The target was a globin, and the binder was a nanobody (VHH). All structures and outcomes here are computational predictions, and none has been measured.

Target sequence: MEYYESTLYELIGGAETIRRLVEAFYSKVAVHPDLKPIFPEDFTEVKEKQYLFLTQFFGGPPLYSNVYGHPMLRARHMQFPVTPTRVQAWLSCMSAAMDEIGLEGTYRDAMFERLKMTAHHMMNTPEEKEAT

Starting design: QVQLQESGGGLVQPGGSLRLSCAASGRTFSFDDMSWFRQAPGKEREFVAVATMGGASTFYADSVQGRFTVSRDDAKNTVYLQMNSLKPEDTAVYYCAIEVIFFGLDTRSYWGQGTQVTVSA

Here is the predicted structure of the unmutated complex.
């Protein structure tokens, strides 16, 4: 058995919690006026991609890199044109999803701070480019 | 402003080694994939190697597997390509690329200006 270091992924309940979070998140994206127009009508693929990414992002297995790290599997699917409005909407939907599935307390705060810091980091780069 | 600067190219004899570096500036890219591509004269740009975010995985083109090693140093915002057992067919301009994602969704790519690698007798 491997030596165990508790990650946020493990502390919040692992794969089951990430699945519940992703489902709740995309239910909010589906009706958000700033996000709905840039997402496909069928969320099946983006939900799976998000599950893989958030699993890895919060310290679980590297599921996203194992699937989408290879260039041939990374063929153009869906692009997210990063703007301040869309980033705030994305974070708002994530916060509401966390509330819906009952994530609260210190672990929830740590997760959301990490999402927020990372999202703002990504936003600073795209603002040097014209919007499409 | 994001900038990628490749270095370490040059002229080398067959069987030799080179180590390429690509330093990124303007932001950190800990959550993004850092890649190497190459383009020989008259050919399309082709994938060489990728170090995925956080160094979780590496992937290589079949033509370089076993001879090239990609690595990254996120503290220095830098990706490296160790090229061993070089062949004339490896002659190309080598480009660093960073594939930026937003929580798993593709957004854009950044490319360096390239560094020439020439392998000749």
């Amino acid at each position: 058995m491997e030596y165990y270091e508790s990650t946020l992924y493990e502390l919040i309940g692992g794969a089951e919690t990430i699945r519940r979070l992703v489902e709740a998140f995309y239910s909010k994206v589906a009706v958000h006026p700033d996000l709905k127009p840039i997402f496909p009508e069928d969320f099946t693929e983006v939900k799976e991609k998000q599950y893989l990414f958030l699993t890895q992002f919060f310290g679980g297995p590297p599921l996203y890199s194992n699937v989408y790290g290879h260039p041939m599997l990374r063929a153009r699917h869906m692009q997210f044109p990063v703007t301040p409005t869309r980033v705030q909407a994305w974070l708002s939907c994530m916060s509401a999803a966390m509330d819906e599935i009952g994530l609260e307390g210190t672990y929830r705060d740590a997760m959301f701070e990490r999402l927020k810091m990372t999202a703002h980091h990504m936003m600073n780069t795209p603002e040097e480019k014209e919007a499409t | 402003q994001v900038q990628l600067q490749e270095s370490g190219g040059g002229l080398v004899q067959p069987g030799g080694s080179l180590r390429l570096s690509c330093a990124a500036s303007g932001r950190t890219f800990s959550f993004d994939d850092m890649s190497w591509f190459r383009q020989a004269p008259g050919k399309e740009r082709e994938f060489v190697a990728v170090a995925t975010m956080g160094g979780a995985s590496t992937f290589y083109a079949d033509s370089v597997q076993g001879r090239f090693t990609v690595s990254r140093d996120d503290a220095k915002n830098t990706v490296y390509l160790q090229m061993n057992s070089l062949k004339p067919e490896d002659t190309a301009v080598y480009y660093c690329a960073i594939e930026v994602i937003f929580f798993g969704l593709d957004t854009r790519s950044y490319w360096g200006q390239g560094t020439q690698v020439t392998v000749s007798a």

Residues are numbered sequentially along each chain, not by an antibody scheme. The starting binder sat with CDR3 residues F102 and F103 in a largely hydrophobic pocket lined by target F53, F57, F80, V87, W90 and M122. Nearby, binder I101 and L105 lay against aromatic side chains, and D106 formed a salt bridge with target R74. CDR2 met target F53, Q56 and the stretch from S65 to H70, while CDR1 hydrogen-bonded to target H121 and T125.

## Variant 1: R27S/I101Y

R27S/I101Y was neither favored nor disfavored by the calculation, so the starting design remained the working design. In CDR1, serine gave up the arginine's hydrogen bond to target T125. In CDR3, tyrosine lay against target F53 and Y64, as isoleucine had. Other CDR3 residues lost backbone hydrogen bonds but gained packing on target M122 and F80, so gains and losses may have canceled.

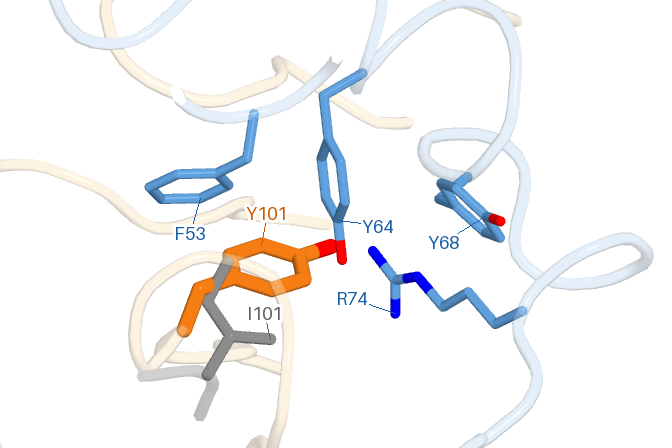
I101Y is shown with the old side chain gray, the new one orange, and target F53, Y64, Y68 and R74 blue. Here and below, any dashes link polar atoms that lie close in one sampled model; the description keeps to bonds found in a majority of the models.

## Variant 2: F102Y/D106I

The calculation disfavored F102Y/D106I. No reliable pose emerged, leaving no new contacts to inspect. Binder F102 had sat among nonpolar target residues such as V87, W90 and M122, where a hydroxyl could be hard to accommodate. Isoleucine at 106 could not keep the salt bridge to target R74. Either mutation could have been responsible.

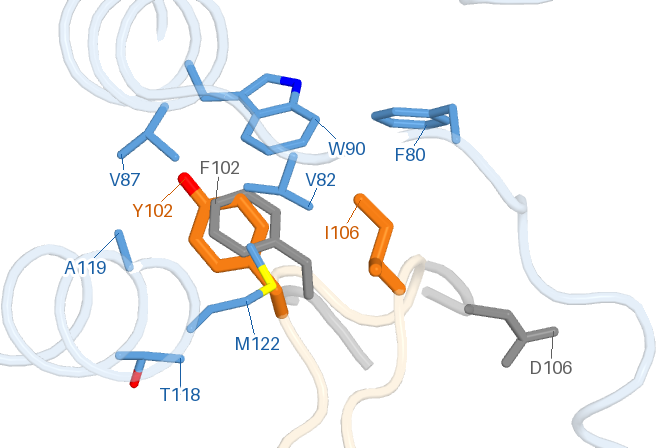
F102Y/D106I is shown with target F80, V82, V87, W90 and M122.

## Variant 3: M53F/T107M

M53F/T107M was strongly favored and became the working design. In CDR2, the new phenylalanine kept methionine's contacts with target F53 and Q56, reached target F57, and added a backbone hydrogen bond to Q56. In CDR3, M107 lost threonine's packing on target F80 and only grazed R74 and M122. A ring settling among aromatic neighbors seemed the likelier source of the gain, but the pose also shifted, and neither mutation was tested alone.

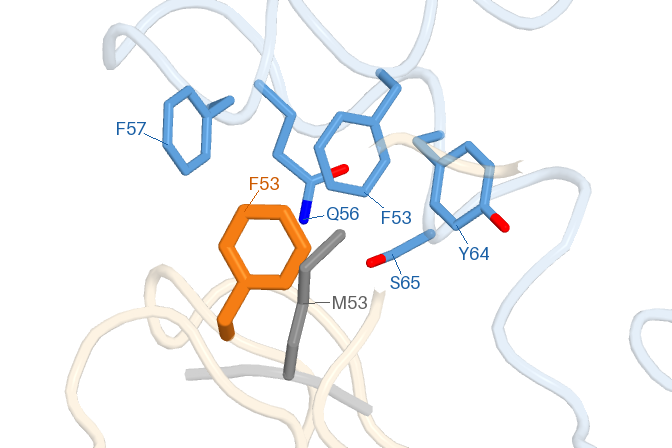
Binder M53F is shown with target F53, Q56, F57, Y64 and S65.

## Variant 4: F102Y/D106E

F102Y/D106E came out strongly disfavored. Of the phenylalanine's pocket contacts, binder Y102 retained only target M122, and neighboring F103 lost target F53 and F57. Binder E106 lay against target M78 and F80 but brought its negative charge near target E127. A poorly accommodated hydroxyl and charge repulsion were both plausible costs. Tyrosine at 102 had again appeared in a disfavored variant, though again with a partner.

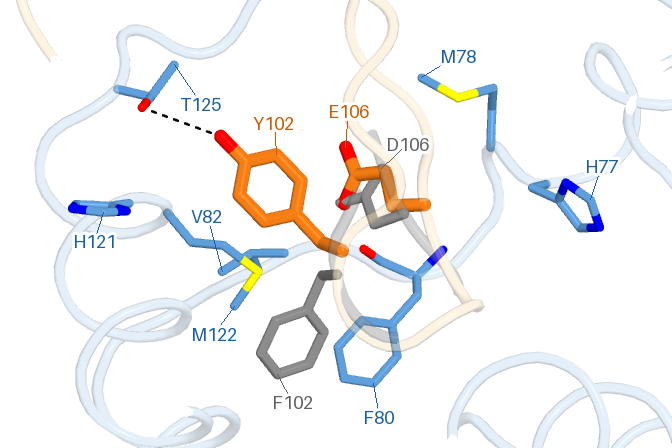
F102Y/D106E is shown with target H77, M78, F80, V82 and M122.

## Variant 5: F31L/G104R

The calculation strongly disfavored F31L/G104R. In CDR1, leucine kept target F57 and R114 but lost M117. Binder G104 had made a backbone hydrogen bond to target K49; arginine instead bonded to the backbone of target I38 and lay against F39 and F80. The pose moved, with binder F102 losing target F80 and V87, and binder F103 its backbone bond to target Q50. A long side chain in place of glycine may have displaced the loop.

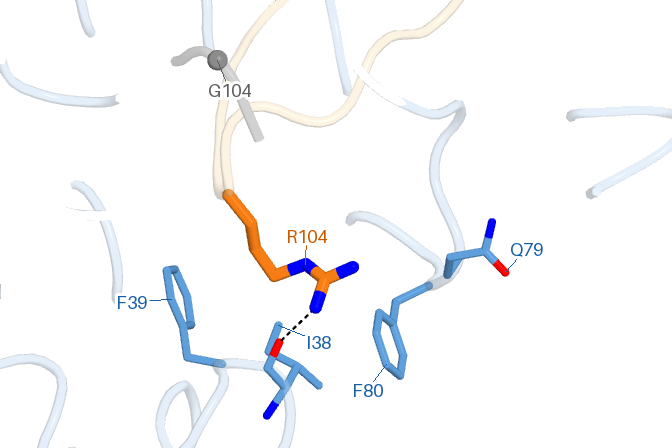
G104R is shown with target I38, F39, Q79 and F80, the old binder laid onto the new pose.

## Variant 6: Y110L

Y110L was favored and was carried into the working design. At this position late in CDR3, tyrosine had hydrogen-bonded to target T125 and rested on T125 and P126. Leucine kept only the packing on T125, and binder D106 and R108 lost contacts with target V82. The gain belonged to this mutation alone, but the contacts did not explain it.

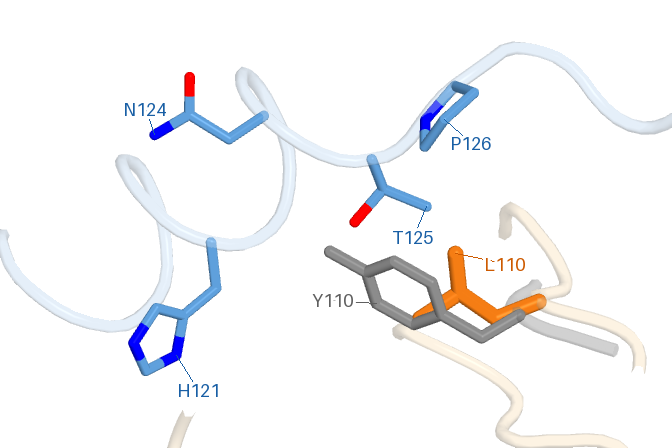
Y110L is shown with target H121, N124, T125 and P126.

## Variant 7: S109K

S109K was disfavored by the calculation. The CDR3 serine had only brushed target E128. Lysine lay against that glutamate without forming a salt bridge, and binder D106 lost its contact with target M122. Despite the complementary charge, the longer side chain may have disturbed the loop.

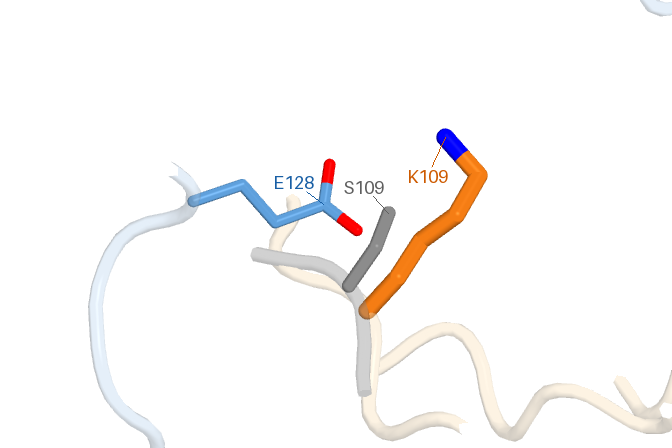
S109K is shown with target E128.

## Variant 8: F59N

The calculation disfavored F59N. The CDR2 ring had covered target S65, G69 and H70, whereas asparagine offered just a hydrogen bond to the G69 backbone. Binder S57 also lost its bond to target N66. Glycine leaves the backbone accessible to a flat ring, and a small polar side chain apparently could not replace that coverage.

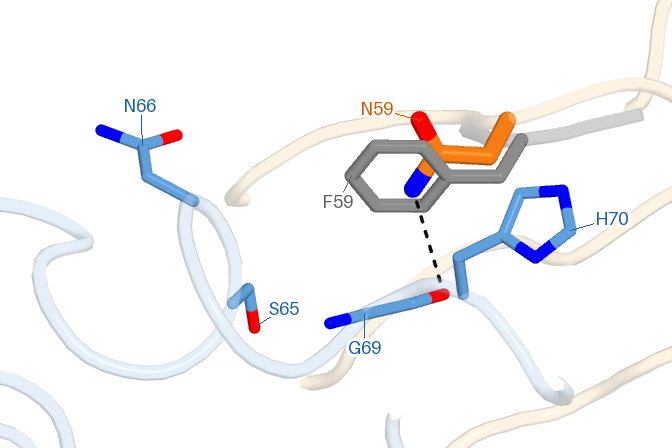
F59N is shown with target S65, N66, G69 and H70.

## Variant 9: S57T/G104L

S57T/G104L was disfavored. Threonine preserved the CDR2 hydrogen bond to target N66 and added contact with S65. Leucine at 104 touched target K49, Q50 and Y64 but lacked glycine's backbone bond to K49, and binder F102 traded target F80 for V82. As with G104R, this suggested that the loop preferred glycine here, although neither variant isolated the position.

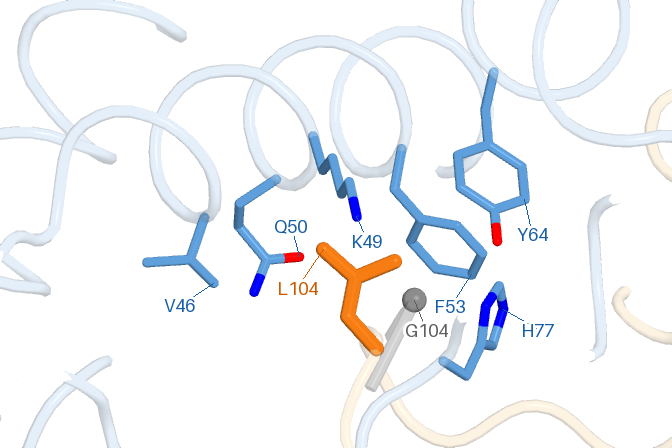
G104L is shown with target V46, K49, Q50, F53, Y64 and H77.

## Variant 10: F53R/F103L

F53R/F103L was strongly disfavored by the calculation. The complex could not be modeled with confidence, so only the old contacts offered clues. Binder F53 had rested on target F53 and Q56, and binder F103 on target F53, F57, W90, L115 and T118. Putting a charge at the first site and a smaller side chain at the second plausibly disrupted this aromatic cluster.

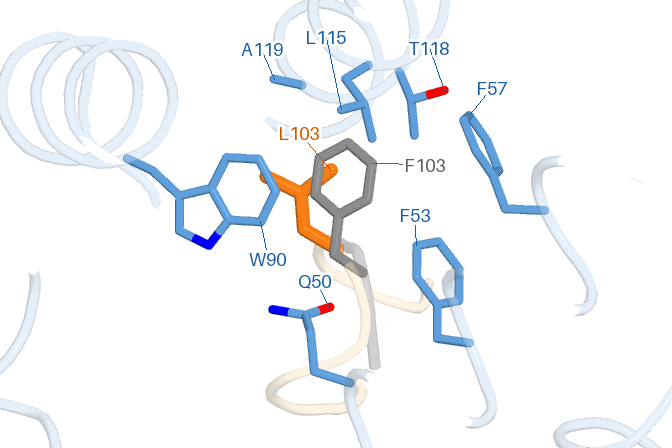
F103L is shown with target Q50, F53, F57, W90 and L115.

## Variant 11: F59H/V100L

The calculation strongly disfavored F59H/V100L. Histidine scarcely reached target S65 and gave up G69 and H70, and the bond from binder S57 to target N66 disappeared. In CDR3, leucine met target M122 and T125 just as valine had. Together with F59N, this pointed to a preference for a nonpolar ring at 59, without excluding a cost from V100L.

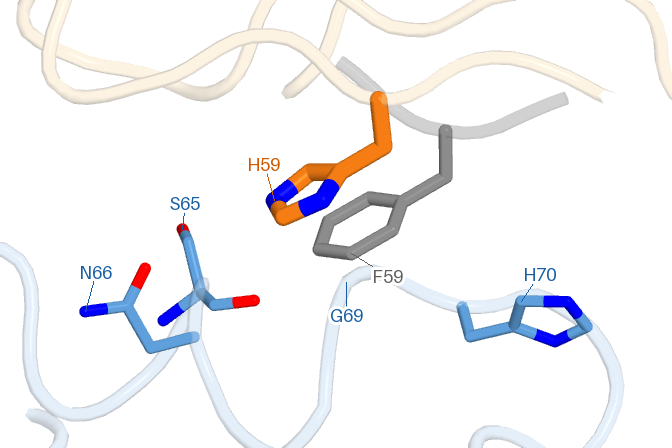
F59H is shown with target S65, N66, G69 and H70.

## Variant 12: E99D/L105I

E99D/L105I came out disfavored. The shorter aspartate kept the salt bridge to target R74 and also packed against it. Isoleucine kept target F39 and F80 and added M78, but leucine's backbone-to-backbone hydrogen bond with F80 was gone. Branching close to the backbone may have constrained CDR3, though the two effects could not be separated.

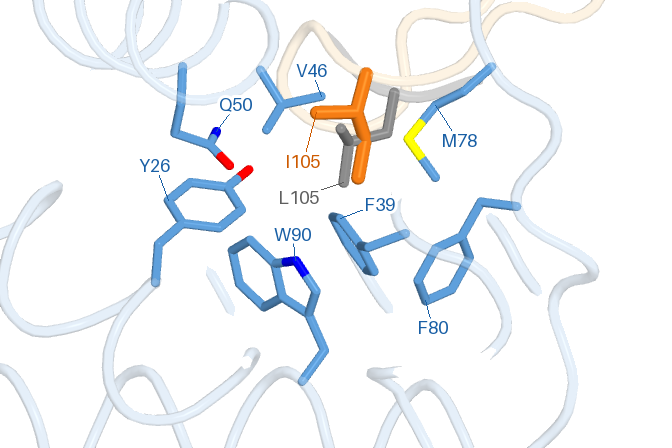
L105I is shown with target Y26, F39, M78, F80 and W90.

## Variant 13: R27M/F53H

R27M/F53H was strongly disfavored. In CDR1, methionine lost the arginine's hydrogen bond to target H121 and hardly touched that residue. Histidine at binder position 53 lost the packing on target F53 and the backbone bond to Q56, only skimming Q56 and S65. Binder S57 also let go of target N66. The more polar ring seemed to seat CDR2 poorly, and the CDR1 loss may have added to that.

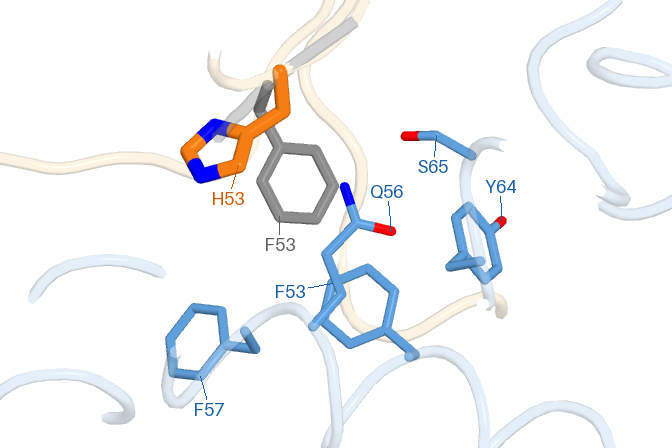
Binder F53H is shown with target F53, Q56, F57, Y64 and S65.

## Variant 14: F31K/T52F

The calculation strongly disfavored F31K/T52F. Binder F31 had lain against target F57, R114 and M117. Lysine kept F57 and bonded to its backbone, but placed a positive charge near R114. In CDR2, phenylalanine touched target S65 and G69 without threonine's hydrogen bond to S65, and binder S57 and F59 lost target N66 and G69, respectively. Repulsion in CDR1 and crowding in CDR2 were both possible causes.

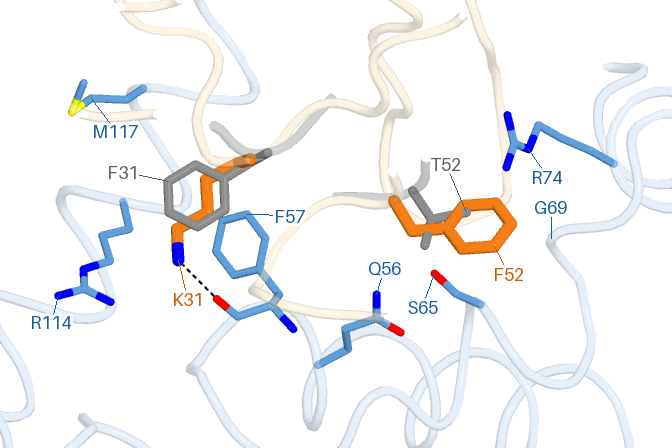
F31K/T52F is shown with target F57, S65, G69, R114 and M117.

## Variant 15: F102L/F103Y

F102L/F103Y was about neutral in the calculation and was not kept. Leucine at 102 retained target W90 and A119 and took over target F53 and T118, which binder F103 had contacted. Tyrosine at 103 lay instead toward target V46, K49, Q50 and A75, keeping target F53 and the backbone bond to Q50. The loop appeared able to fill the pocket in another arrangement, with an aliphatic residue at 102.

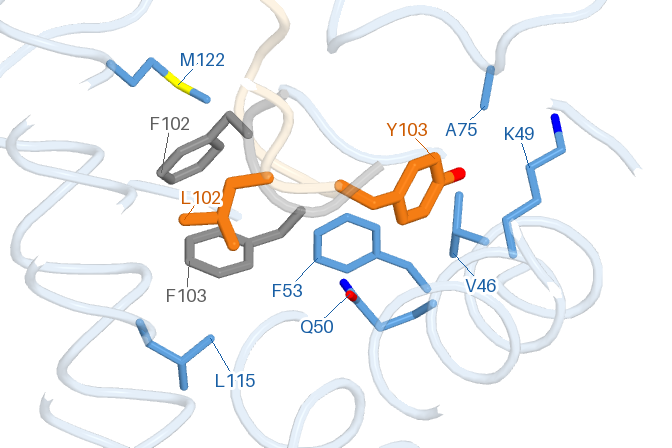
F102L/F103Y is shown with target V46, K49, Q50, F53, A75, L115 and M122.

## Variant 16: S109L

S109L was disfavored. Leucine pressed against target E128, which serine had barely reached, and binder F102 and D106 gained contact with target V82. These added contacts did not account for the result. Since both lysine and leucine fared worse than serine, a small side chain seemed to suit this position.

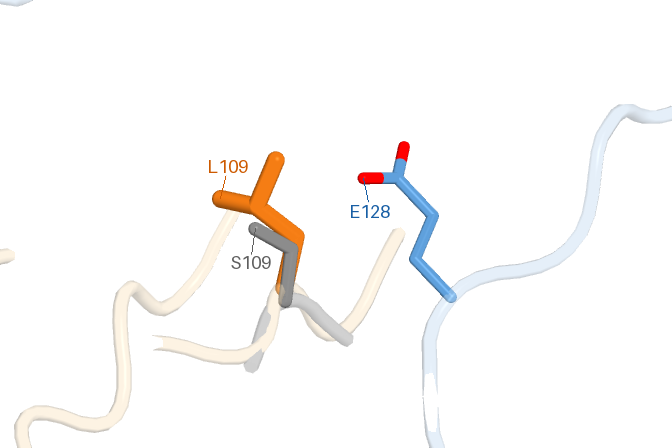
S109L is shown with target E128.

## Variant 17: F102I/M107S

The calculation favored F102I/M107S, which became the working design. Isoleucine at 102 touched target F80, V82 and M122, giving up V87, W90 and A119. Binder F103 now covered those residues, having left target F53 and F57. Serine at 107 exchanged methionine's packing on target R74 for a backbone hydrogen bond to target K129, and binder E99 gained packing on R74. A repacked pocket or the new bond could have helped, but neither mutation was isolated.

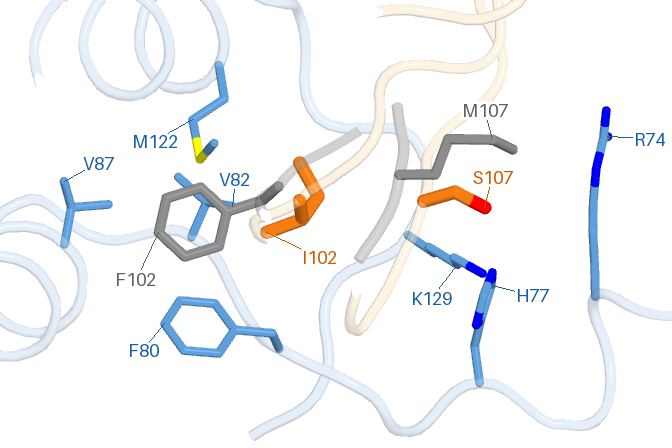
F102I/M107S is shown with target R74, F80, V82, V87, M122 and K129.

## The final design

Variant 17 was the best design overall and was strongly favored over the start, from which it differed by M53F/F102I/T107S/Y110L. Its interface was predicted with confidence.

Final sequence: QVQLQESGGGLVQPGGSLRLSCAASGRTFSFDDMSWFRQAPGKEREFVAVATFGGASTFYADSVQGRFTVSRDDAKNTVYLQMNSLKPEDTAVYYCAIEVIIFGLDSRSLWGQGTQVTVSA

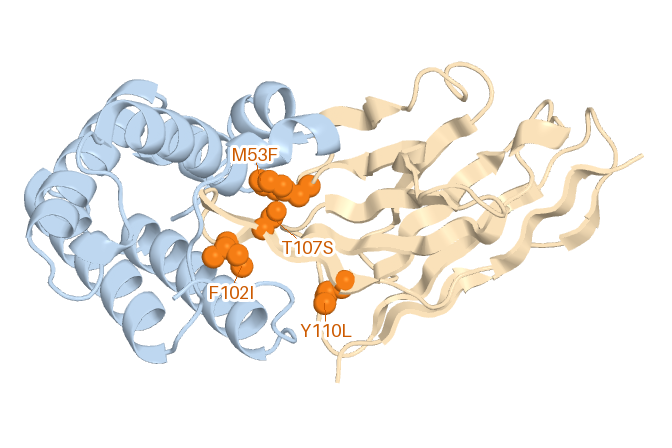
The final complex is shown with the target pale blue, the binder pale orange and the side chains that differ from the start as orange spheres.

## What this target wants

The predictions favored a hydrophobic CDR3 tip, with binder I102 and F103 sharing the pocket formed by target F80, V82, V87, W90 and M122, flanked by binder I101, G104 and L105. Position 102 did not need to be aromatic. Outside the pocket, the favored designs carried phenylalanine at binder 53 against target F53, Q56 and F57, at 59 over target S65, G69 and H70, and at 31 against target F57, R114 and M117.

Polar contacts lined the modeled rim. Binder T52 and S57 hydrogen-bonded to target S65 and N66, and binder E99, D106 and R108 paired with target R74, K129 and E127, respectively. Single mutations supported phenylalanine over asparagine at 59, serine over larger residues at 109, and leucine over tyrosine at 110.

On the less certain evidence of paired mutations, the predictions favored avoiding tyrosine at binder 102, bulk at 52 or 104, polar or charged residues at 53, and like charges beside target R114 or E127.